Mutating a minibinder against an Aha1-like domain

The site in question mixes oily side chains with many acidic ones, which poses a chemical problem: covering nonpolar surface releases water favorably, but burying a charge without a partner is costly. The target is an Activator of Hsp90 ATPase homologue 1/2-like C-terminal domain-containing protein from Pseudomonadota. All structures and mutational effects here were inferred from computed models, not measured.

Target sequence: MSSLLHSVKVRRLIKANRKRVFAAFSNAEALAQWFSPSVDIAIDVQVFEFVPKGQFRVRYTMPDGNQPIVGGVYEVIDEPNQIVFTWVWEAPDPHADIPTRVFVEFIDRGEETEVLLTHDKLPKEACERHIAGWESTFDRIVLYLSATEARP

Starting 66-residue binder: MFDLFRVLRFLFGGNVEALLRYLERLLRRLRRRGADEDTIRAVSFAYMYAHIFAAQQRRRQRRRRQ

Modelled complex:
């Protein structure tokens, strides 16, 4: 495993205001609807304490039954501008127990929001996995926000 | 694991759809034969990434045709 740590960035312009976009990250019920890279990956938000120093823990269920688990601690909650949290996979994940950090910035673009995600302290071998994962997960939040904008 | 996915993607010339189908068949075979858990887990992670990358590839292709 490389001793050098890397940072990756993922960006998405979302057709929703910052209040709505931020709320999608701040609510366990919302996360359970979109916070995975695929509709085929089930989401179980096991722990969700959305406060500074609060913990979160998410268990995914893959189509083949594999259940990767990720957890972390919220370091900064600056509504509606930024969320900063740690992101640590649990064993037996190939990158288990490596403390990484995620910065999510919500940049006001009028009726839209530019979400800039920076994932820091990644080993080189994990970078592509997380870029792909975040990009696919951002496809999910776009659909979620579009669906919840429609009123019954 | 993810290193396995990158090697296999290279060997498949970036054809993630073909890789996805190959991994589906491989996983079925490994489970049927009772392969060790570490091997199944590594291939399962590669399958997950192939699934995600294939979906992204299809999405980008649809957008270009729009």
């Amino acid at each position: 495993m490389s001793s050098l740590l890397h940072s990756v960035k993922v960006r998405r312009l979302i057709k929703a205001n910052r209040k709505r976009v931020f709320a999608a990250f701040s609510n366990a019920e919302a996360l359970a609807q979109w916070f995975s890279p695929s509709v085929d990956i089930a989401i179980d938000v096991q722990v969700f304490e959305f406060v500074p120093k609060g913990q979160f823990r998410v268990r995914y269920t893959m189509p083949d039954g594999n259940q990767p688990i990720v957890g972390g601690v919220y370091e900064v909650i600056d509504e509606p501008n930024q969320i900063v949290f740690t992101w640590v996979w649990e064993a037996p994940d190939p990158h288990a127990d490596i403390p990484t950090r995620v910065f999510v910035e919500f940049i006001d673009r009028g009726e839209e929001t530019e979400v800039l995600l920076t994932h820091d302290k990644l080993p080189k071998e994990a970078c592509e996995r997380h870029i792909a994962g975040w990009e696919s997960t951002f496809d999910r939040i776009v659909l979620y926000l579009s669906a919840t904008e429609a009123r019954p | 694991m993810f290193d396995l996915f990158r090697v296999l993607r290279f060997l498949f010339g970036g054809n993630v759809e073909a890789l996805l189908r190959y991994l589906e068949r491989l996983l079925r075979r490994l489970r049927r034969r009772g392969a060790d858990e570490d091997t199944i887990r590594a291939v399962s992670f590669a399958y997950m990434y192939a699934h995600i990358f294939a979906a992204q590839q299809r999405r980008r292709q649809r957008r270009r045709r729009q």

The starting binder could not be placed reliably on the target. The first mutant had phenylalanine in place of Met48, tryptophan in place of Tyr49 and phenylalanine in place of His51, all in the binder's third helix. It ranked far higher and became the best design so far. Phe48 lay against the target's Ile41, Met62, Pro68 and Trp89, Trp49 against its Trp89, Arg129 and His130, and Phe51 against its Asp40, Ile41, Met62 and Pro63. Broad rings plausibly suited this largely nonpolar surface, though their separate contributions were unknown.

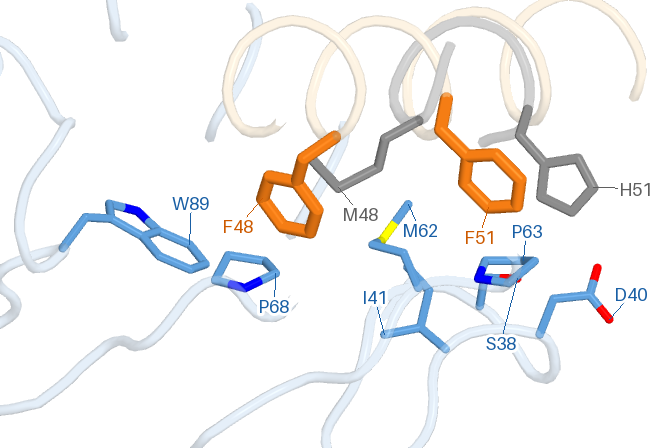
Phenylalanines in place of Met48 and His51 near the target's Ile41, Met62 and Trp89, with old side chains gray, new ones orange and target residues blue. These views use one predicted model apiece and draw its polar contacts as dashes; the text follows the consensus of the predictions, so the two can differ.

Next came isoleucine in place of Phe2, phenylalanine in place of Trp49 and leucine in place of Phe53. The predicted effect was strongly negative, and no reliable placement remained. Phe2, in the N-terminal loop, had only grazed the target's Pro94, while Phe53 had covered its Glu128, Arg129 and Ala132. Three aromatics shrank at once, so none could be singled out.

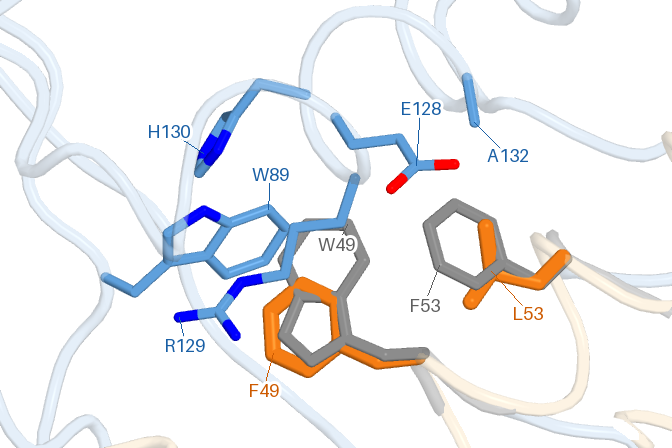
Phenylalanine in place of Trp49 and leucine in place of Phe53, overlaid on the earlier pose near the target's Trp89, Arg129 and Ala132.

With leucines in place of both Phe48 and Ile52, the design ranked lower. The binder sat differently: residue 48 traded its nonpolar pocket for the target's Pro37, and residue 52 moved from the target's Pro37 and Ala132 to Met62. Both stayed hydrophobic, suggesting that shape mattered too.

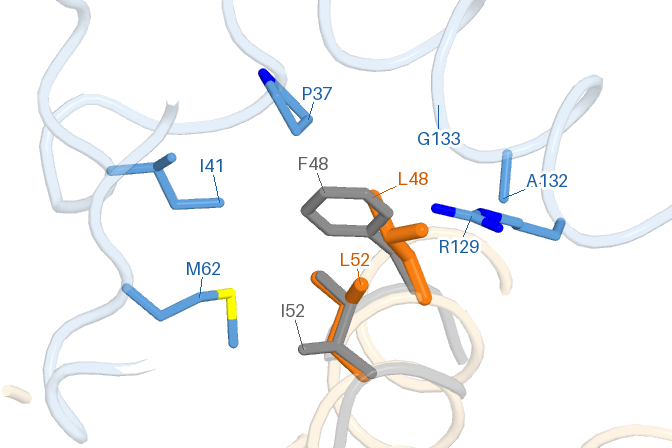
Leucines in place of Phe48 and Ile52 near the target's Pro37 and Met62, with the old binder overlaid on the new pose.

Leucine in place of Phe5, in the first helix, left the ranking about the same and was not kept. The ring had rested on the target's Arg129, which leucine hardly reached, while the binder's Arg59 gained contact with the target's Asp139. The ring seemed dispensable.

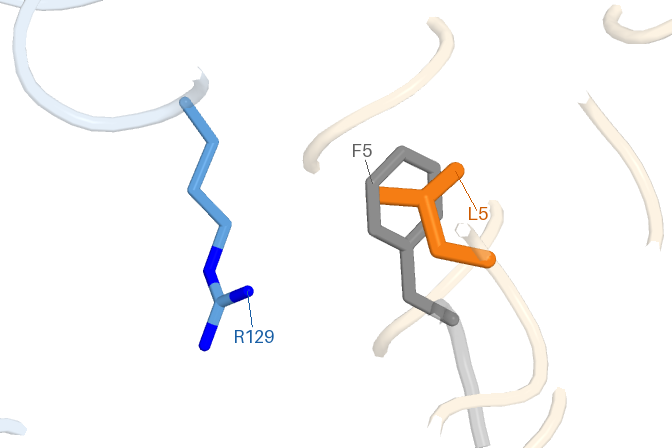
Leucine in place of Phe5 beside the target's Arg129.

Lysine in place of Phe51 was computed to be highly unfavorable. The binder no longer had a well-defined position. Although the target's Asp40 offered a possible partner, a charged, flexible chain was probably a poor cover for its Ile41, Met62 and Pro63.

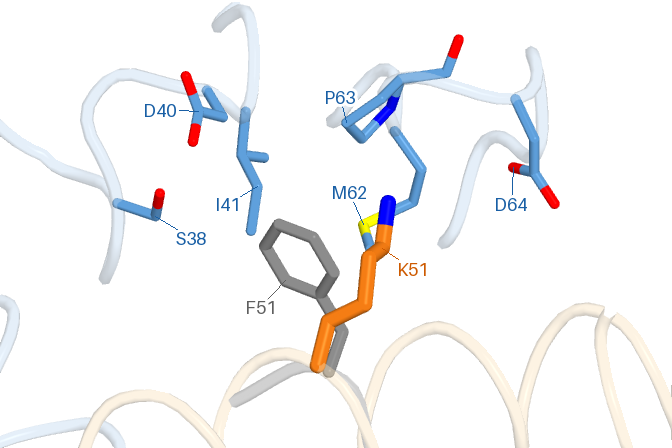
Lysine in place of Phe51, overlaid on the earlier pose near the target's Asp40, Ile41 and Met62.

A mutant with tyrosine in place of Phe45 and valine in place of Tyr47, both in the third helix, ranked far lower. Phe45 had nestled among the target's Pro68, Trp89, Pro92 and Asp93; tyrosine lost Trp89 and picked up Asn66 and Pro94. Valine scarcely reached the target's Met62 and Asp64, which Tyr47 had covered. Either the added hydroxyl or the shortened side chain could have been responsible.

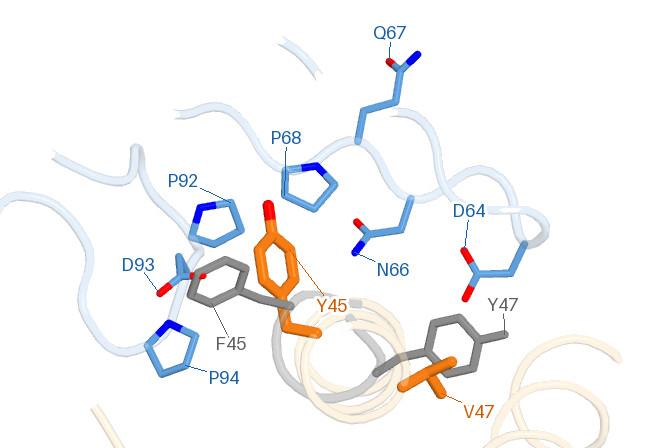
Tyrosine in place of Phe45 and valine in place of Tyr47 near the target's Asp64, Pro68 and Pro92.

Lysine in place of Arg9, in the first helix, had essentially no predicted effect, and arginine stayed. Both formed a salt bridge with the target's Glu128, so either positive group apparently served.

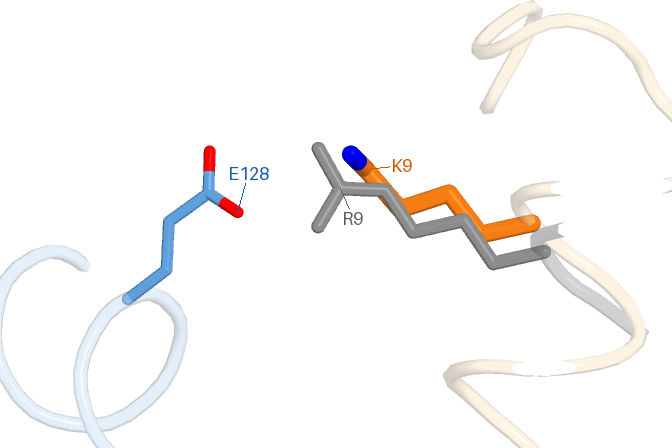
Lysine in place of Arg9 beside the target's Glu128.

Leucine in place of Ile52, together with tyrosine in place of Phe53, was predicted to impair binding severely. The model could no longer settle the binder on the site. Moving a branch point beside the target's Pro37 and adding a hydroxyl near its Ala132 might each have disturbed a close fit.

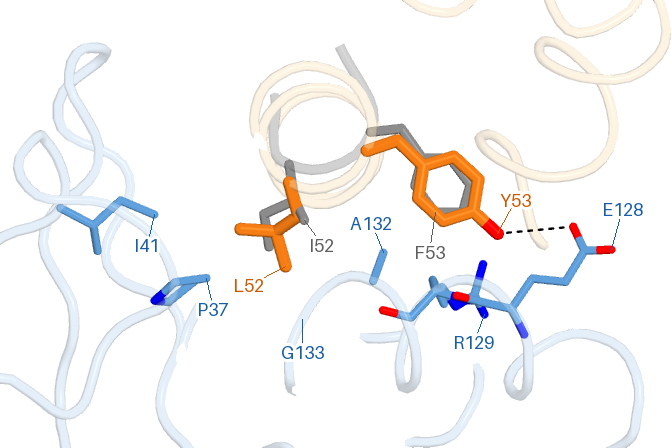
Leucine in place of Ile52 and tyrosine in place of Phe53 near the target's Pro37, Arg129 and Ala132.

The following mutant carried valine in place of Met1, tyrosine in place of Phe2 and glutamine in place of Trp49. It ranked much lower, with its placement uncertain. The two terminal residues had touched only the target's Pro94, so the likelier cause was losing the broad indole ring against its Trp89, Arg129 and His130.

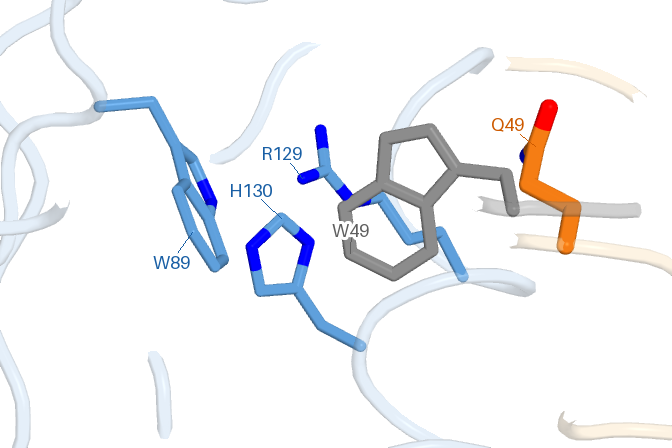
Glutamine in place of Trp49 near the target's Trp89, Arg129 and His130.

Methionine in place of Leu27, in the second helix, plus leucine in place of Ile52 had a negative predicted effect. Leu27 had brushed the target's Asp64 and Asn66, and methionine leaned on Asp64. Leu52 kept the target's Pro37 but lost Ala132. Leu52 had now failed to reproduce isoleucine's contacts three times, which hinted that the branching mattered, although it was never tested alone.

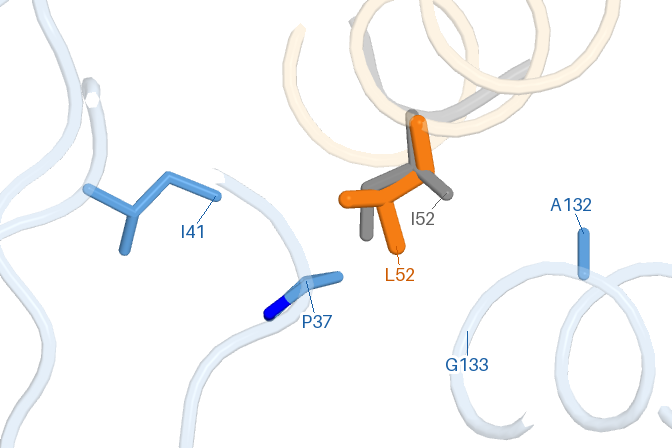
Leucine in place of Ile52 near the target's Pro37 and Ala132.

When leucine was put in place of Asp3, in the N-terminal loop, the design ranked far lower. No dependable binding position emerged. Aspartate had touched the target's Pro94 and formed a salt bridge with its Arg129, a pairing that seemingly outweighed repulsion from the target's nearby Glu125.

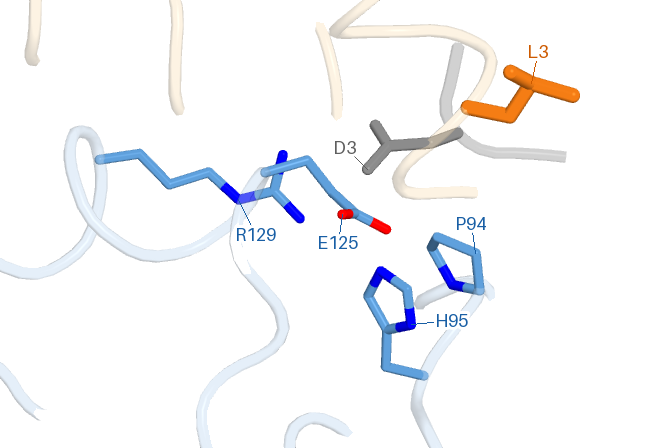
Leucine in place of Asp3, overlaid on the earlier pose near the target's Pro94, Glu125 and Arg129.

Tyrosines in place of Arg9 and Arg63 were computed to be unfavorable. Arg9 had paired with the target's Glu128, and Arg63, late in the third helix, with its Asp139. Neither tyrosine held a lasting contact, so the lost salt bridges were a plausible cause.

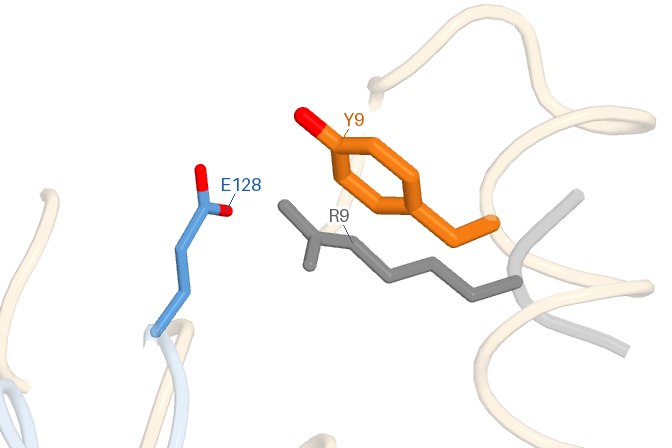
Tyrosine in place of Arg9 beside the target's Glu128.

Valine in place of Leu27, histidine in place of Trp49 and methionine in place of Ile52 together ranked far lower. The binder's position again became doubtful. Leu27 had been marginal, so suspicion fell on the smaller, more polar ring beside the target's Trp89 and the more flexible chain beside its Pro37.

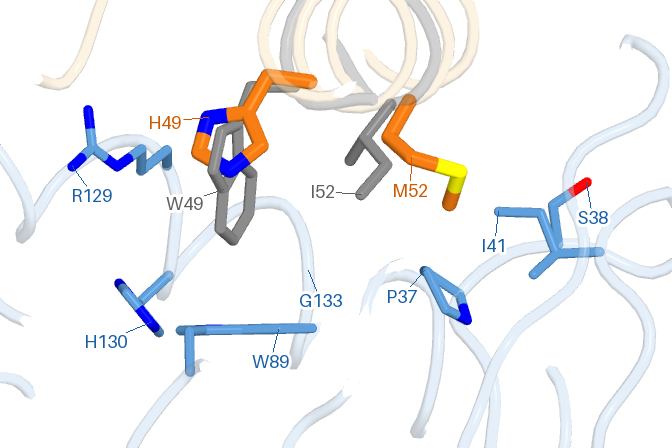
Histidine in place of Trp49 and methionine in place of Ile52, overlaid on the earlier pose near the target's Pro37, Trp89 and His130.

Lysine in place of Tyr47 was predicted to improve binding, and this mutant became the best design so far. Tyrosine had lain over the target's Met62 and Asp64, whereas lysine formed a salt bridge with Asp64, probably a better match for that acidic loop. Hydrogen bonds also appeared from the binder's Asp3 to the target's His95 and from the binder's Ser44 backbone to the target's Asn66.

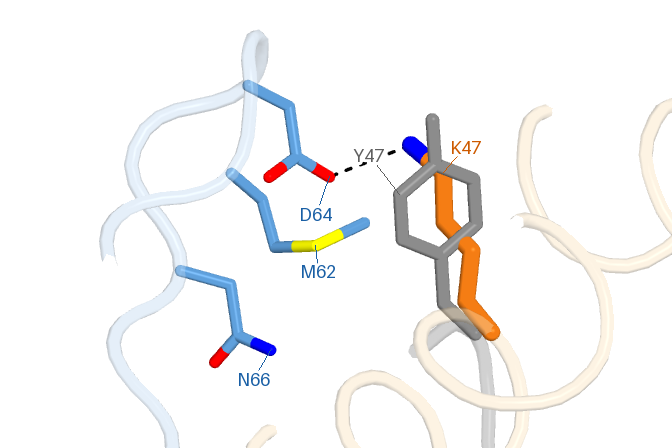
Lysine in place of Tyr47 near the target's Met62, Asp64 and Asn66.

Tyrosines in place of Lys47 and Phe51 made the design rank lower. Tyr51 kept phenylalanine's contacts and added a hydrogen bond to the target's Asp40. Residue 47 lost its salt bridge to the target's Asp64, although the binder's Arg31 formed one instead. Undoing the previous mutation could explain the drop, leaving the worth of Tyr51 unclear.

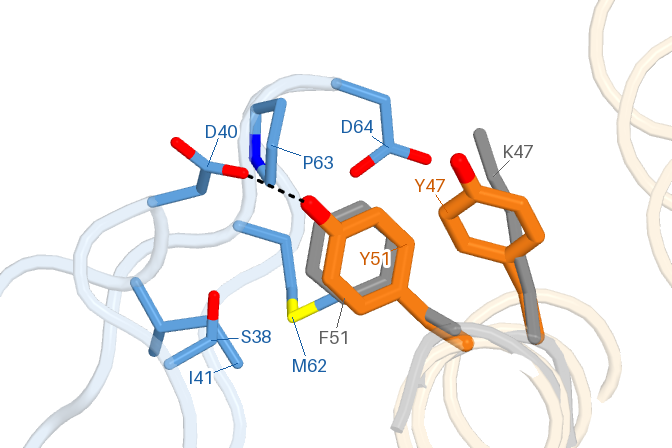
Tyrosines in place of Lys47 and Phe51 near the target's Asp40, Met62 and Asp64.

For histidine in place of Arg9, methionine in place of Leu27 and glutamate in place of Phe48, the predicted effect was sharply negative. The binder could not be positioned with any certainty. A carboxylate among the target's Ile41, Met62, Pro68 and Trp89 would be costly to bury, though losing Arg9's salt bridge may have contributed.

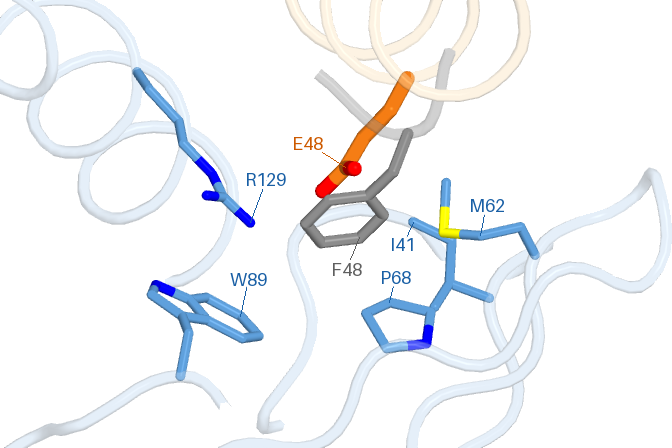
Glutamate in place of Phe48 near the target's Ile41, Met62, Pro68 and Trp89.

Leucine in place of Phe53, this time alone, ranked about level and was not adopted. It retained the target's Glu128 and Ala132 while losing Arg129. A ring seemed unnecessary here, which pointed to Trp49 or Phe2 as the costly loss in the second mutant.

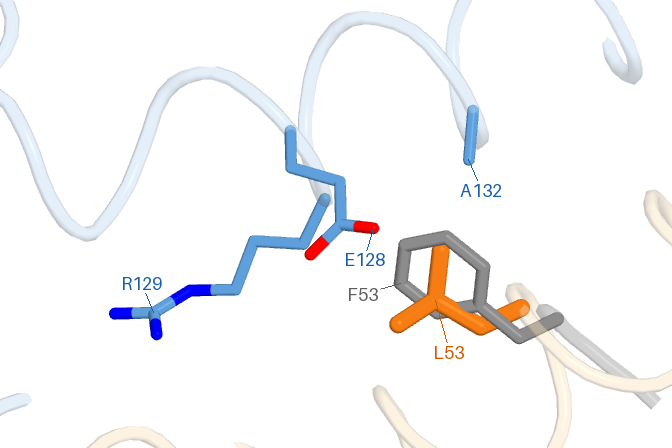
Leucine in place of Phe53 near the target's Glu128, Arg129 and Ala132.

Alanine in place of Arg6, in the first helix, and tyrosine in place of Val16, in the second, were computed to be favorable, giving a new best design so far. Residue 6 touched the target's Glu125 before and after, and residue 16 made no consistent target contact in either form. The binder's Arg9 nestled against the target's Glu128, but the contacts did not really explain the gain.

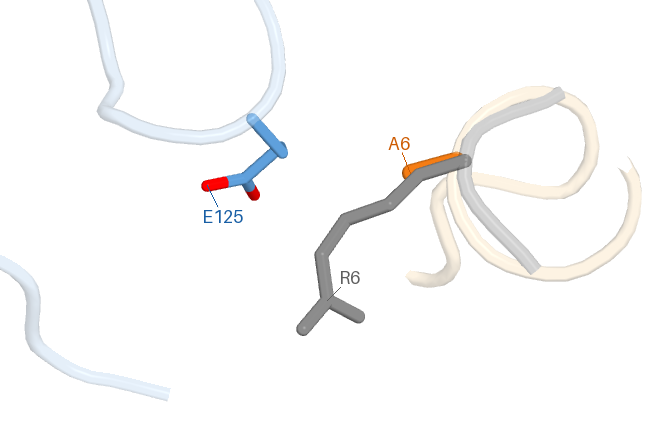
Alanine in place of Arg6 beside the target's Glu125.

A mutant with leucines in place of Met1 and Phe51 ranked far lower. Leu1 still touched the target's Pro94, but Leu51 only skimmed its Ser38 and Ile41, leaving Asp40, Met62 and Pro63. The binder's Arg59 and Arg60 also lost polar links to the target's Ser136 and Glu135. The missing ring was the likelier cause.

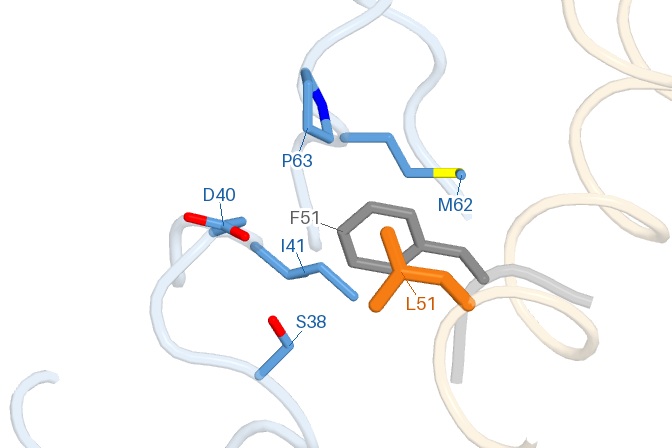
Leucine in place of Phe51 near the target's Ser38, Ile41 and Met62.

The best design overall carried Ala6, Tyr16, Lys47, Phe48, Trp49 and Phe51. It ranked far higher than the start, with a confidently modelled interface.

Final sequence: MFDLFAVLRFLFGGNYEALLRYLERLLRRLRRRGADEDTIRAVSFAKFWAFIFAAQQRRRQRRRRQ

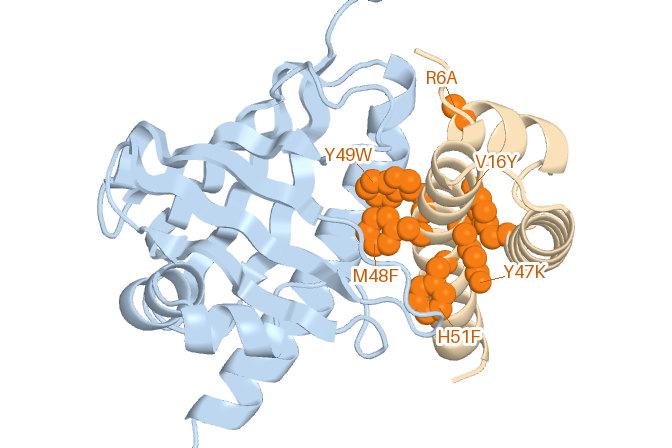
The final complex, with the target pale blue, the binder pale orange and side chains that differ from the start as orange spheres.

Taken together, the predictions favored an aromatic core on the binder's third helix: Phe45 and Phe48 around the target's Pro68 and Trp89, Trp49 against its Trp89, Arg129 and His130, and Phe51 over its Ile41, Met62 and Pro63. Ile52 fitted between the target's Pro37 and Ala132, while binder positions 5 and 53 tolerated leucine.

Around that core, the models favored complementary charges: binder Asp3 for the target's Arg129, arginine or lysine at position 9 for its Glu128, and Lys47 for its Asp64. The binder's Arg59 and Arg60 also paired with the target's Asp139 and Glu135, though neither was mutated. The predictions argued against charges at binder positions 48 and 51, smaller side chains at 48, 49 and 51, replacing Ile52, and removing Asp3's carboxylate. Of these warnings, only those on Lys51 and Leu3 rested on single mutations.